Side-chain choices for a nanobody against a FeoA-like domain

Our target is the ferrous iron transporter FeoA-like domain-containing protein from Planctomycetota: MENIVPMELMAAGEVGHVVQVDGSPEVVHRLAEMGLREQVRVMMVQPGRPCIVAVGDHRLSLRMDDEAEILVALTVIP

Our starting nanobody, numbered sequentially along the chain, is: EVQLVESGGGLVQAGGSLRLSCAASGFISNIELTTWYRQAPGKEREWVAAITSRGRITYADSVKGRFTISRDNSKNTVYLQMNSLKPEDTAVYYCNVVKRVRGRVLEQYWGQGTQVTVSS

Predicted structure:
């Protein structure tokens, strides 16, 4: 079962893929340069503000405030 | 606390249309995301369409071009217009709201669901 949630709602260890990056064109471009774009797989490493997420081989420290909202479809954990 | 009531389901022939409503009441400030899900008999629940507080819209591939999500803020209601319905669309449809409470805390709320049945 896949729920769509804001990235901030992901618990540590949860995995999913990005379905939408919402924000100003400048913010969306910046996040895409960091690897956060639609269909990219992500894992929540450490929830919080900032949060730490894994994208591919890299970890990103993200401040999820009013500048952007990233929607993730969570993967069902067997 | 947020209360969600879905309506608009029913029986329709393939190719037909239905419009679902998700009416929200209670402490409805700071809703960040409203999502329609569906669950067919014997299958896992899946997301269908979502609309953010900023008005960004996303659809599952299986419904793109056929379904349209919209919001009427004066009625605190989110709609799902379903066109070109197929028997595969038969399911209980649920709305889900993600709401920010106390700044950084997010909570989820679910409705009770409305049945959609598409006959061949």
């Amino acid at each position: 079962m896949e729920n769509i949630v804001p990235m901030e709602l992901m618990a540590a260890g949860e995995v999913g893929h990005v379905v939408q990056v919402d924000g100003s064109p400048e913010v969306v471009h910046r996040l895409a340069e960091m690897g956060l774009r639609e269909q990219v797989r992500v894992m929540m490493v450490q929830p919080g503000r900032p949060c730490i997420v894994a994208v591919g081989d890299h970890r990103l420290s993200l401040r999820m405030d009013d500048e952007a909202e990233i929607l993730v479809a969570l993967t069902v954990i067997p | 606390e947020v209360q969600l009531v879905e309506s608009g389901g029913g029986l329709v022939q393939a190719g037909g249309s239905l419009r679902l409503s998700c009416a929200a009441s209670g402490f409805i400030s700071n809703i960040e995301l409203t999502t329609w899900y569906r669950q067919a008999p014997g299958k896992e629940r899946e997301w269908v369409a979502a609309i953010t507080s900023r008005g960004r819209i996303t659809y599952a591939d299986s419904v793109k071009g056929r379904f349209t999500i919209s919001r009427d803020n004066s009625k605190n209601t989110v709609y799902l217009q379903m066109n070109s319905l197929k028997p595969e669309d038969t399911a209980v449809y649920y709305c889900n709201v993600v709401k920010r409470v106390r700044g950084r805390v997010l909570e989820q709320y679910w409705g009770q669901g409305t049945q959609v049945t598409v006959s061949s």

Every structure and binding effect we discuss is computed, and none has been measured.

We begin with L33F+Q108H in the binder. When this pair is modeled, the complex is stabilized. In CDR1, L33 touches only target I4, whereas the broader F33 ring also covers V5, P6 and L71. In CDR3, Q108 has no lasting partner, while H108 lies against target N3 and hydrogen bonds to it. The pose shifts too, bringing framework W47 onto target Q20 and L71. Either replacement could be responsible, and both go into the parent sequence, our best design so far.

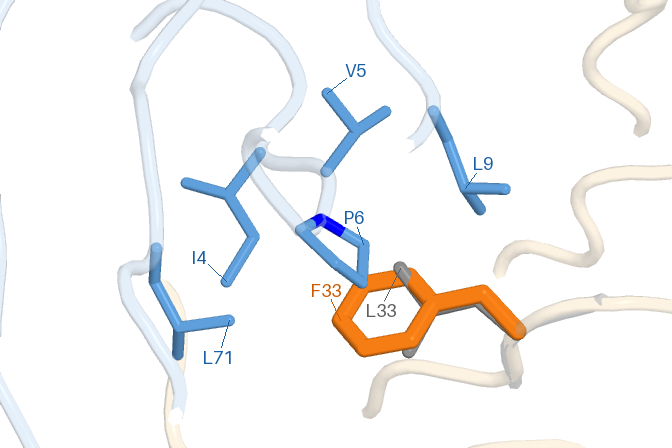
L33F beside target I4, V5, P6 and L71, with the old binder overlaid on the new pose, the old side chain gray, the new one orange and target residues blue. Throughout, dashed lines are the polar contacts of just the one model drawn; some don't hold up in repeat predictions, and the text doesn't count them.

Once R56W+Y59F+R104L is in the sequence, affinity is expected to be lower, although the pose is uncertain. In the parent, CDR2's R56 forms a salt bridge with target D22, Y59 makes a backbone hydrogen bond to Q20, and CDR3's R104 bonds to the backbone of E8. Trading arginines for hydrophobic residues plausibly suits this acidic surface poorly. We keep the parent.

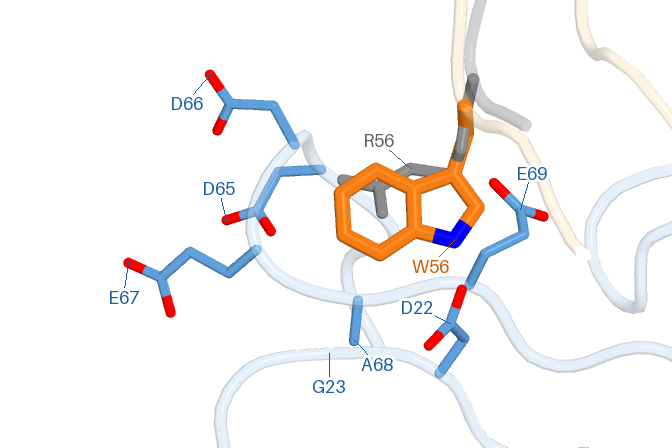
R56W near target D22, D66 and E69.

The R104G+H108Q variant is built from the same parent, and it is predicted to be much the weaker binder. Glycine removes the side chain that reaches target E8 and P47, and glutamine replaces the ring lying against N3. Those losses may matter, but the model cannot place this variant reliably, and we set it aside.

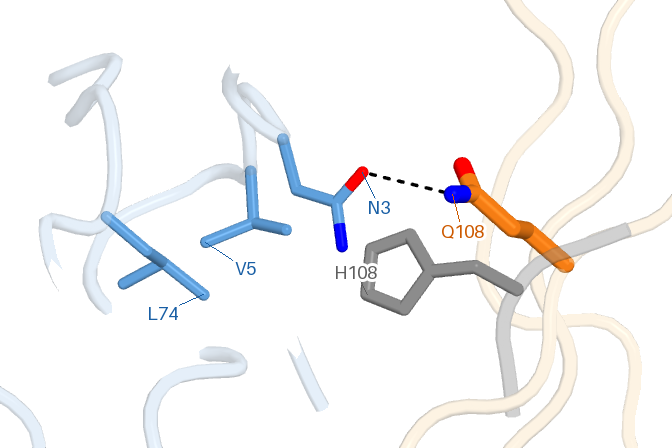
H108Q near target N3 and V5.

In the F33L+V98A+V105Y variant, the predicted bond with the target is stronger than in the parent. The restored L33 gives up target I4 and L71, keeps V5 and P6, and reaches the helical L9. In CDR3, V98 only grazes target V5, and alanine lets that go. V105 has no regular partner, but the longer Y105 settles against target A11 and E14. Meanwhile, binder R56 swaps its salt bridge with D22 for bridges with E8 and D66. The tyrosine's added surface is an appealing explanation, though it is not tested alone. All three replacements carry forward.

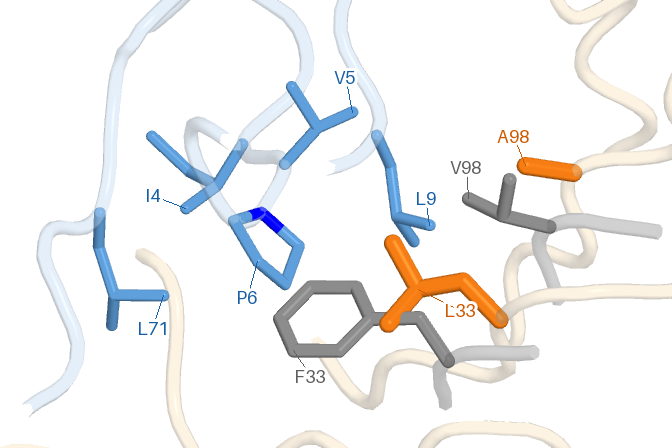
F33L and V98A near target I4, V5, P6 and L9.

Now compare L33F+T58D+Y105F with this parent: predicted binding is far weaker, with no dependable pose. T58, in CDR2, rests against target L71, so aspartate would put a negative charge beside a hydrocarbon and near target acids. Y105 loses its hydroxyl at the A11 and E14 patch, and L33 grows bulkier beside V5 and P6. Since F33 has already appeared in an improved variant, I suspect the aspartate more. The parent stays.

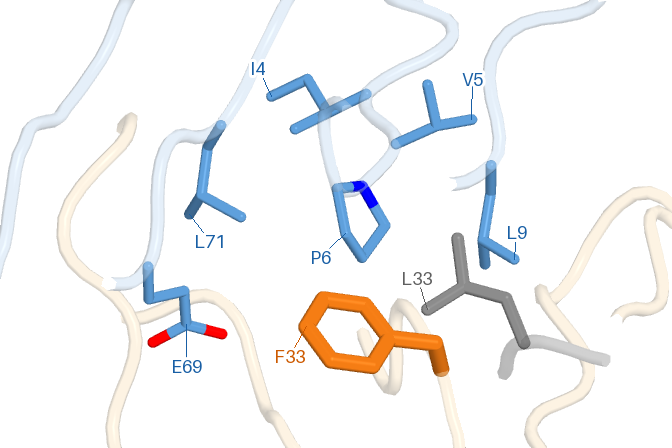
L33F near target V5, P6, L9 and L71.

When L33I+T35E+H108I is modeled, the complex is greatly destabilized, and its arrangement is doubtful. Isoleucine changes the branching of a residue fitted against target V5, P6 and L9. CDR1's T35 just brushes target I4, an unpromising neighbor for glutamate's charge, and I108 offers the polar N3 only hydrocarbon. Any of these could hurt, and we keep none.

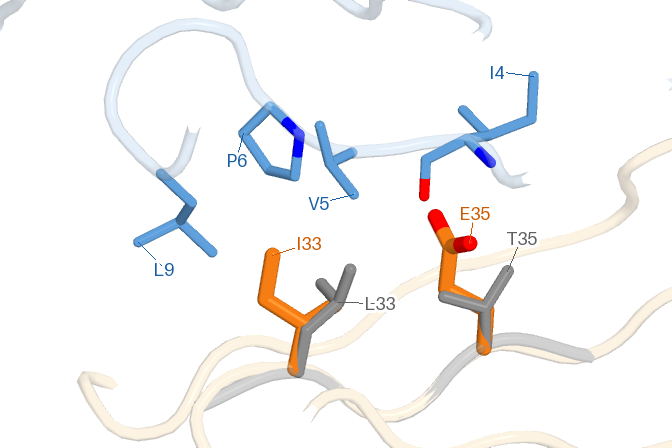
L33I and T35E near target I4, V5, P6 and L9, with the variant overlaid on the earlier design's pose.

With S53K+T58W in the sequence, expected affinity is essentially unchanged. Neither serine nor lysine at CDR2 position 53 finds a steady partner. W58, however, spreads beyond threonine's contact with target L71 to cover D22, E69 and I70. At the same time, binder R56 loses its bonds to target D65 and D66, which may offset the extra packing. The parent remains in place.

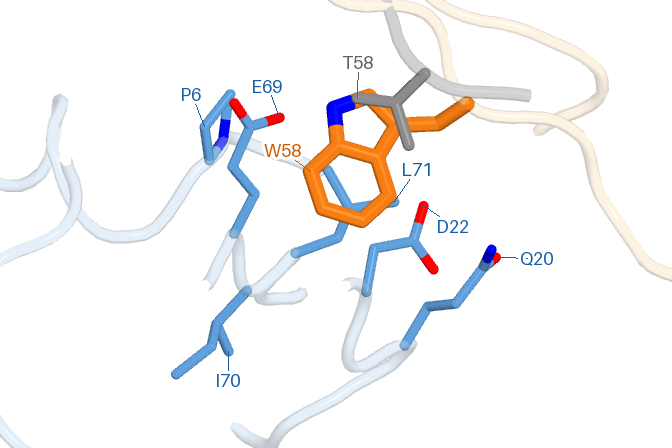
T58W against target D22, E69, I70 and L71.

We build T35H+Y59K from that parent, and the prediction is a much weaker binder whose position is unresolved. Histidine may crowd target I4, which threonine only skims. Y59 bonds to target Q20 through its backbone, something lysine could also do, so that contact does not explain the result. We drop both replacements.

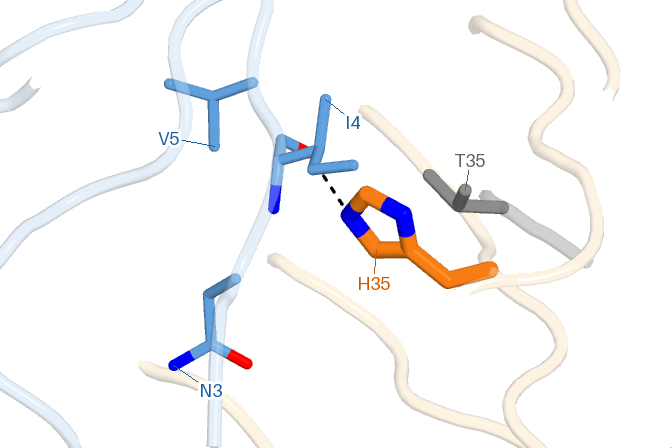
T35H near target N3, I4 and V5.

In the E32Q+R56K+T58W variant, modeled binding is stronger than in the parent. CDR1's E32 hardly meets target L9, while the neutral Q32 rests against it. R56 bridges to target E8, D66 and E69; K56 keeps E69 and takes up D22. W58 again extends past L71, over Q20, D22, E69 and I70. Nearby, binder R54 leaves the like-charged target R49 and forms salt bridges with E8 and E69. Because T58W brought no net gain alongside S53K, I infer that its companions matter, perhaps by matching the target's charges better. All three enter the parent sequence.

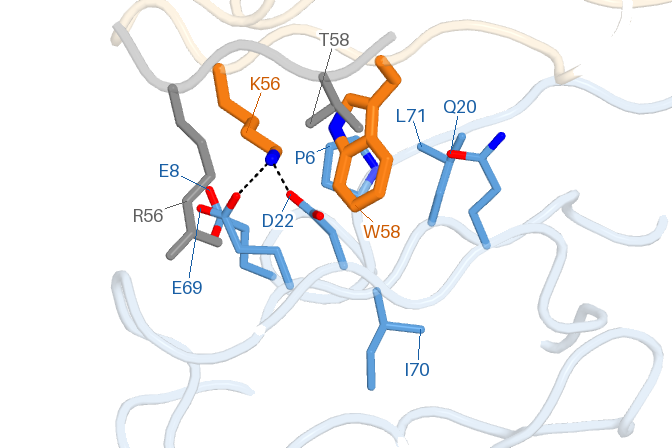
R56K and T58W near target Q20, D22, E69 and L71.

Set Q32D+L33W+R104I against the new parent, and computed binding is much weaker. The short, charged D32 nearly loses target L9. W33 adds I4, L9 and L71 to leucine's V5 and P6, and even hydrogen bonds to the I4 backbone. Position 104 stays marginal near target A11, while binder Y105 loses E14. More contact at one position evidently guarantees little, and restoring an acid at 32 may be costly. The parent is retained.

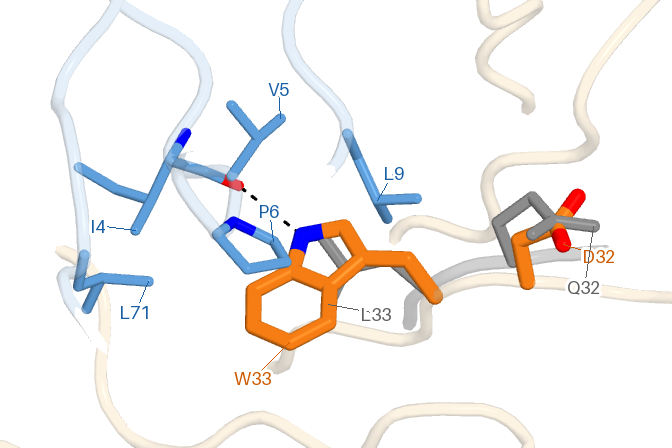
L33W and Q32D near target I4, V5, P6 and L9.

Modeling L33T+Y105W gives a destabilized complex. The smaller, more polar T33 lets go of target V5 and only grazes P6 and L9. W105, despite its size, merely brushes A11 and P78, where tyrosine sits against A11 and E14. Both patches seem to fit less closely, so we stay with the parent.

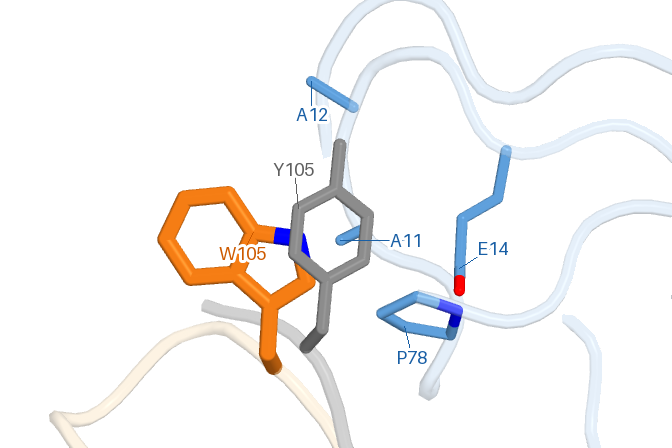
Y105W near target A11, E14 and P78.

Once W58F+R104G+H108Q is introduced, we expect far lower affinity. F58 holds target Q20 and L71 but gives up D22, E69 and I70, and binder K56 loses its bridge to E69. G104, like the arginine, scarcely touches the target. Q108 hydrogen bonds to N3 in place of histidine's packing. The smaller ring may contribute, but R104G+H108Q has already fared badly without it. Nothing carries forward.

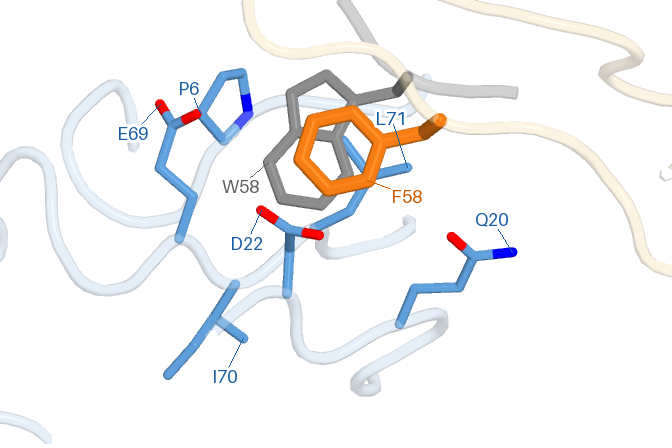
W58F near target Q20, D22, E69, I70 and L71.

The K56R+W58Y+Y105V variant, made from the same parent, is predicted to be the weaker binder. R56 keeps target E69 but exchanges D22 for D66. Y58 touches P6, E69 and L71, leaving Q20, D22 and I70, and V105 retains only a faint contact with A11. Binder R54 also loses its bridges to E8 and E69. Reduced aromatic coverage and poorer charge pairing could both contribute. The parent is unchanged.

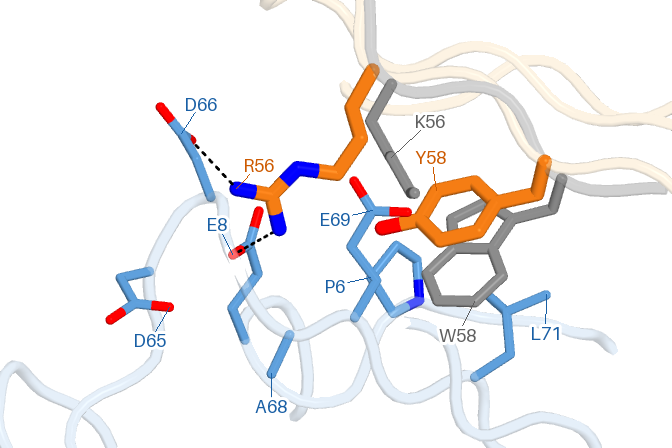
W58Y and K56R near target P6, D66, E69 and L71.

In the L33Y+Y59Q+R100P variant, the computed bond is far weaker than in the parent. Y33 adds target I4 and L9 to leucine's contacts and bonds to the I4 backbone. Q59 preserves the backbone bond to Q20. In CDR3, R100 hydrogen bonds to the backbone of target L9, whereas proline makes no lasting contact and may distort the loop. That is the clearest loss, though not a proven cause. We discard the variant.

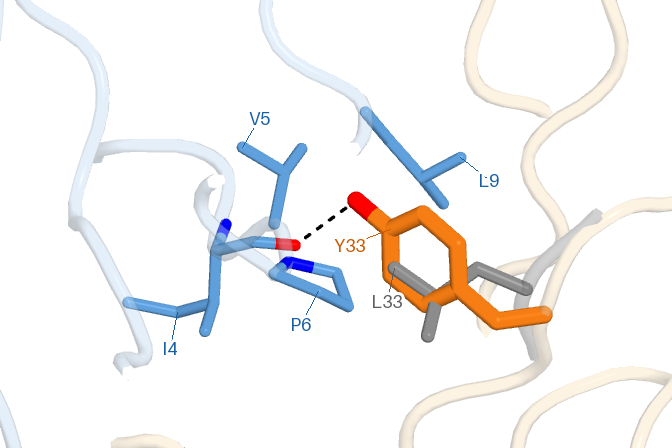
L33Y near target I4, V5, P6 and L9.

For Q32I+R54N+R100M versus the parent, the prediction is weaker binding. I32 still rests against target L9. The neutral N54, though, loses the salt bridges to E8 and E69, and M100 loses the bond to the L9 backbone. Binder Y105 also comes away from A11 and E14. The arginines' polar contacts seem the likelier cost, and we hold on to the parent.

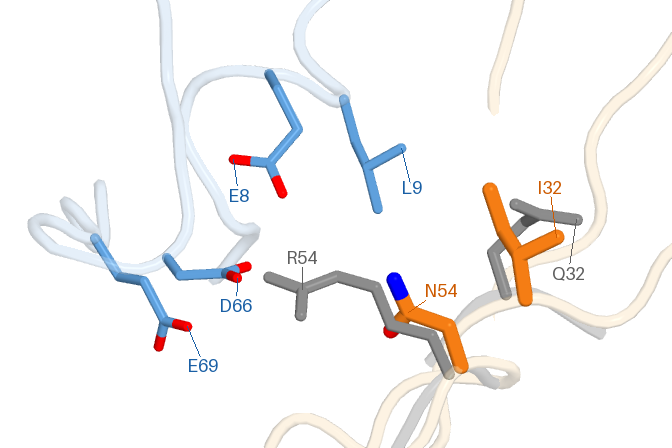
R54N and Q32I near target E8, L9 and E69.

When we model W58F+Y105V+H108E, the complex is strongly destabilized. This time F58 keeps target D22, E69 and L71 but loses Q20 and I70, and binder K56 again loses its E69 bridge. V105 abandons A11 and E14. E108 hydrogen bonds to N3 without histidine's packing. Shrinking or removing rings at several sites plausibly adds up. The parent stands.

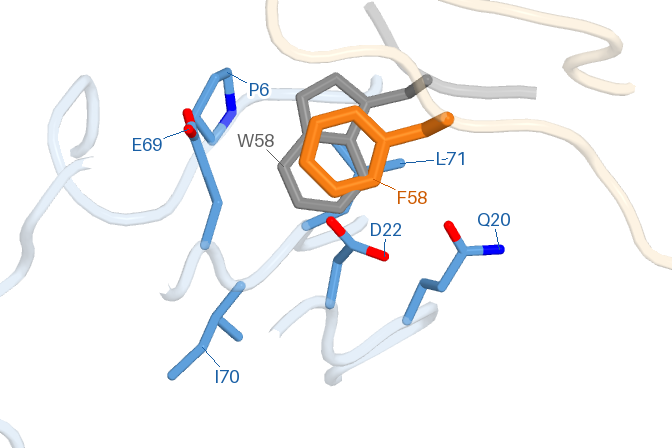
W58F near target Q20, D22, E69, I70 and L71.

Once T52Y+Y59N+H108N is in place, predicted affinity is lower. In CDR2, T52 only skims target P6, while Y52 lies against P6 and E8 and hydrogen bonds to E8. N59 keeps the backbone bond to Q20, but N108 hardly reaches N3. Binder R54 loses E69 and approaches target R49 again, and W58 loses Q20. The new tyrosine may win its contacts at its neighbors' expense. We keep the parent.

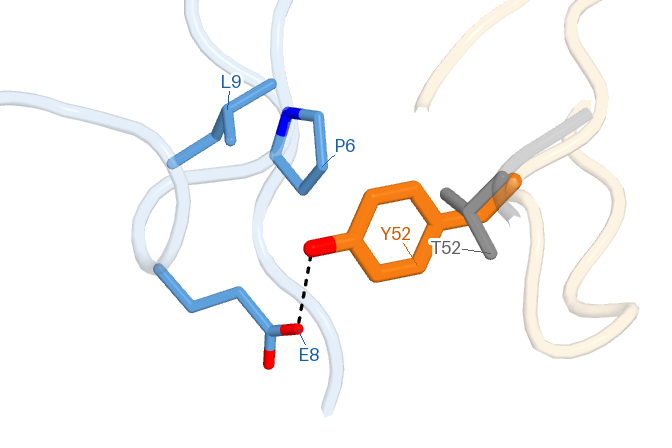
T52Y near target P6, E8 and L9.

Our best design overall therefore carries E32Q+R56K+T58W+V98A+V105Y+Q108H, with position 33 back at leucine. It has a confidently modeled interface and is predicted to bind far better than the starting nanobody.

Its sequence is: EVQLVESGGGLVQAGGSLRLSCAASGFISNIQLTTWYRQAPGKEREWVAAITSRGKIWYADSVKGRFTISRDNSKNTVYLQMNSLKPEDTAVYYCNVAKRVRGRYLEHYWGQGTQVTVSS

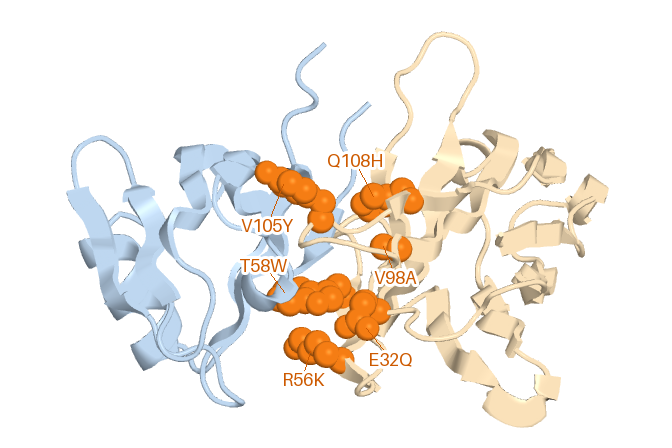
The whole final complex, with the target pale blue, the binder pale orange and side chains that differ from the start as orange spheres.

So what does this target want? Since replacements always come in groups, we are reading patterns. The predictions favor a broad aromatic at binder position 58, best represented by tryptophan over target Q20, D22 and E69 through L71. Beside it they favor positive charges, R54 and K56, paired with target E8, D22 and E69. Against the target's hydrophobic V5, P6 and L9, they favor a neutral residue at binder 32 and leucine at 33. In CDR3, they favor R100 bonding to the target's L9 backbone, tyrosine at 105 against A11 and E14, and histidine at 108 against N3. Binder Y37, R45, W47, Y59 and L106 complete the interface.

The predictions argue against introducing acids at binder 32, 35, 58 or 108, removing the arginines at 54 or 100, and exchanging the rings at 58, 105 or 108. Position 104 calls for caution too: it ends up with little contact, yet every variant replacing its arginine fares worse. Finally, extra bulk at 33 or 52 is no dependable route to stronger predicted binding, even when it adds contacts.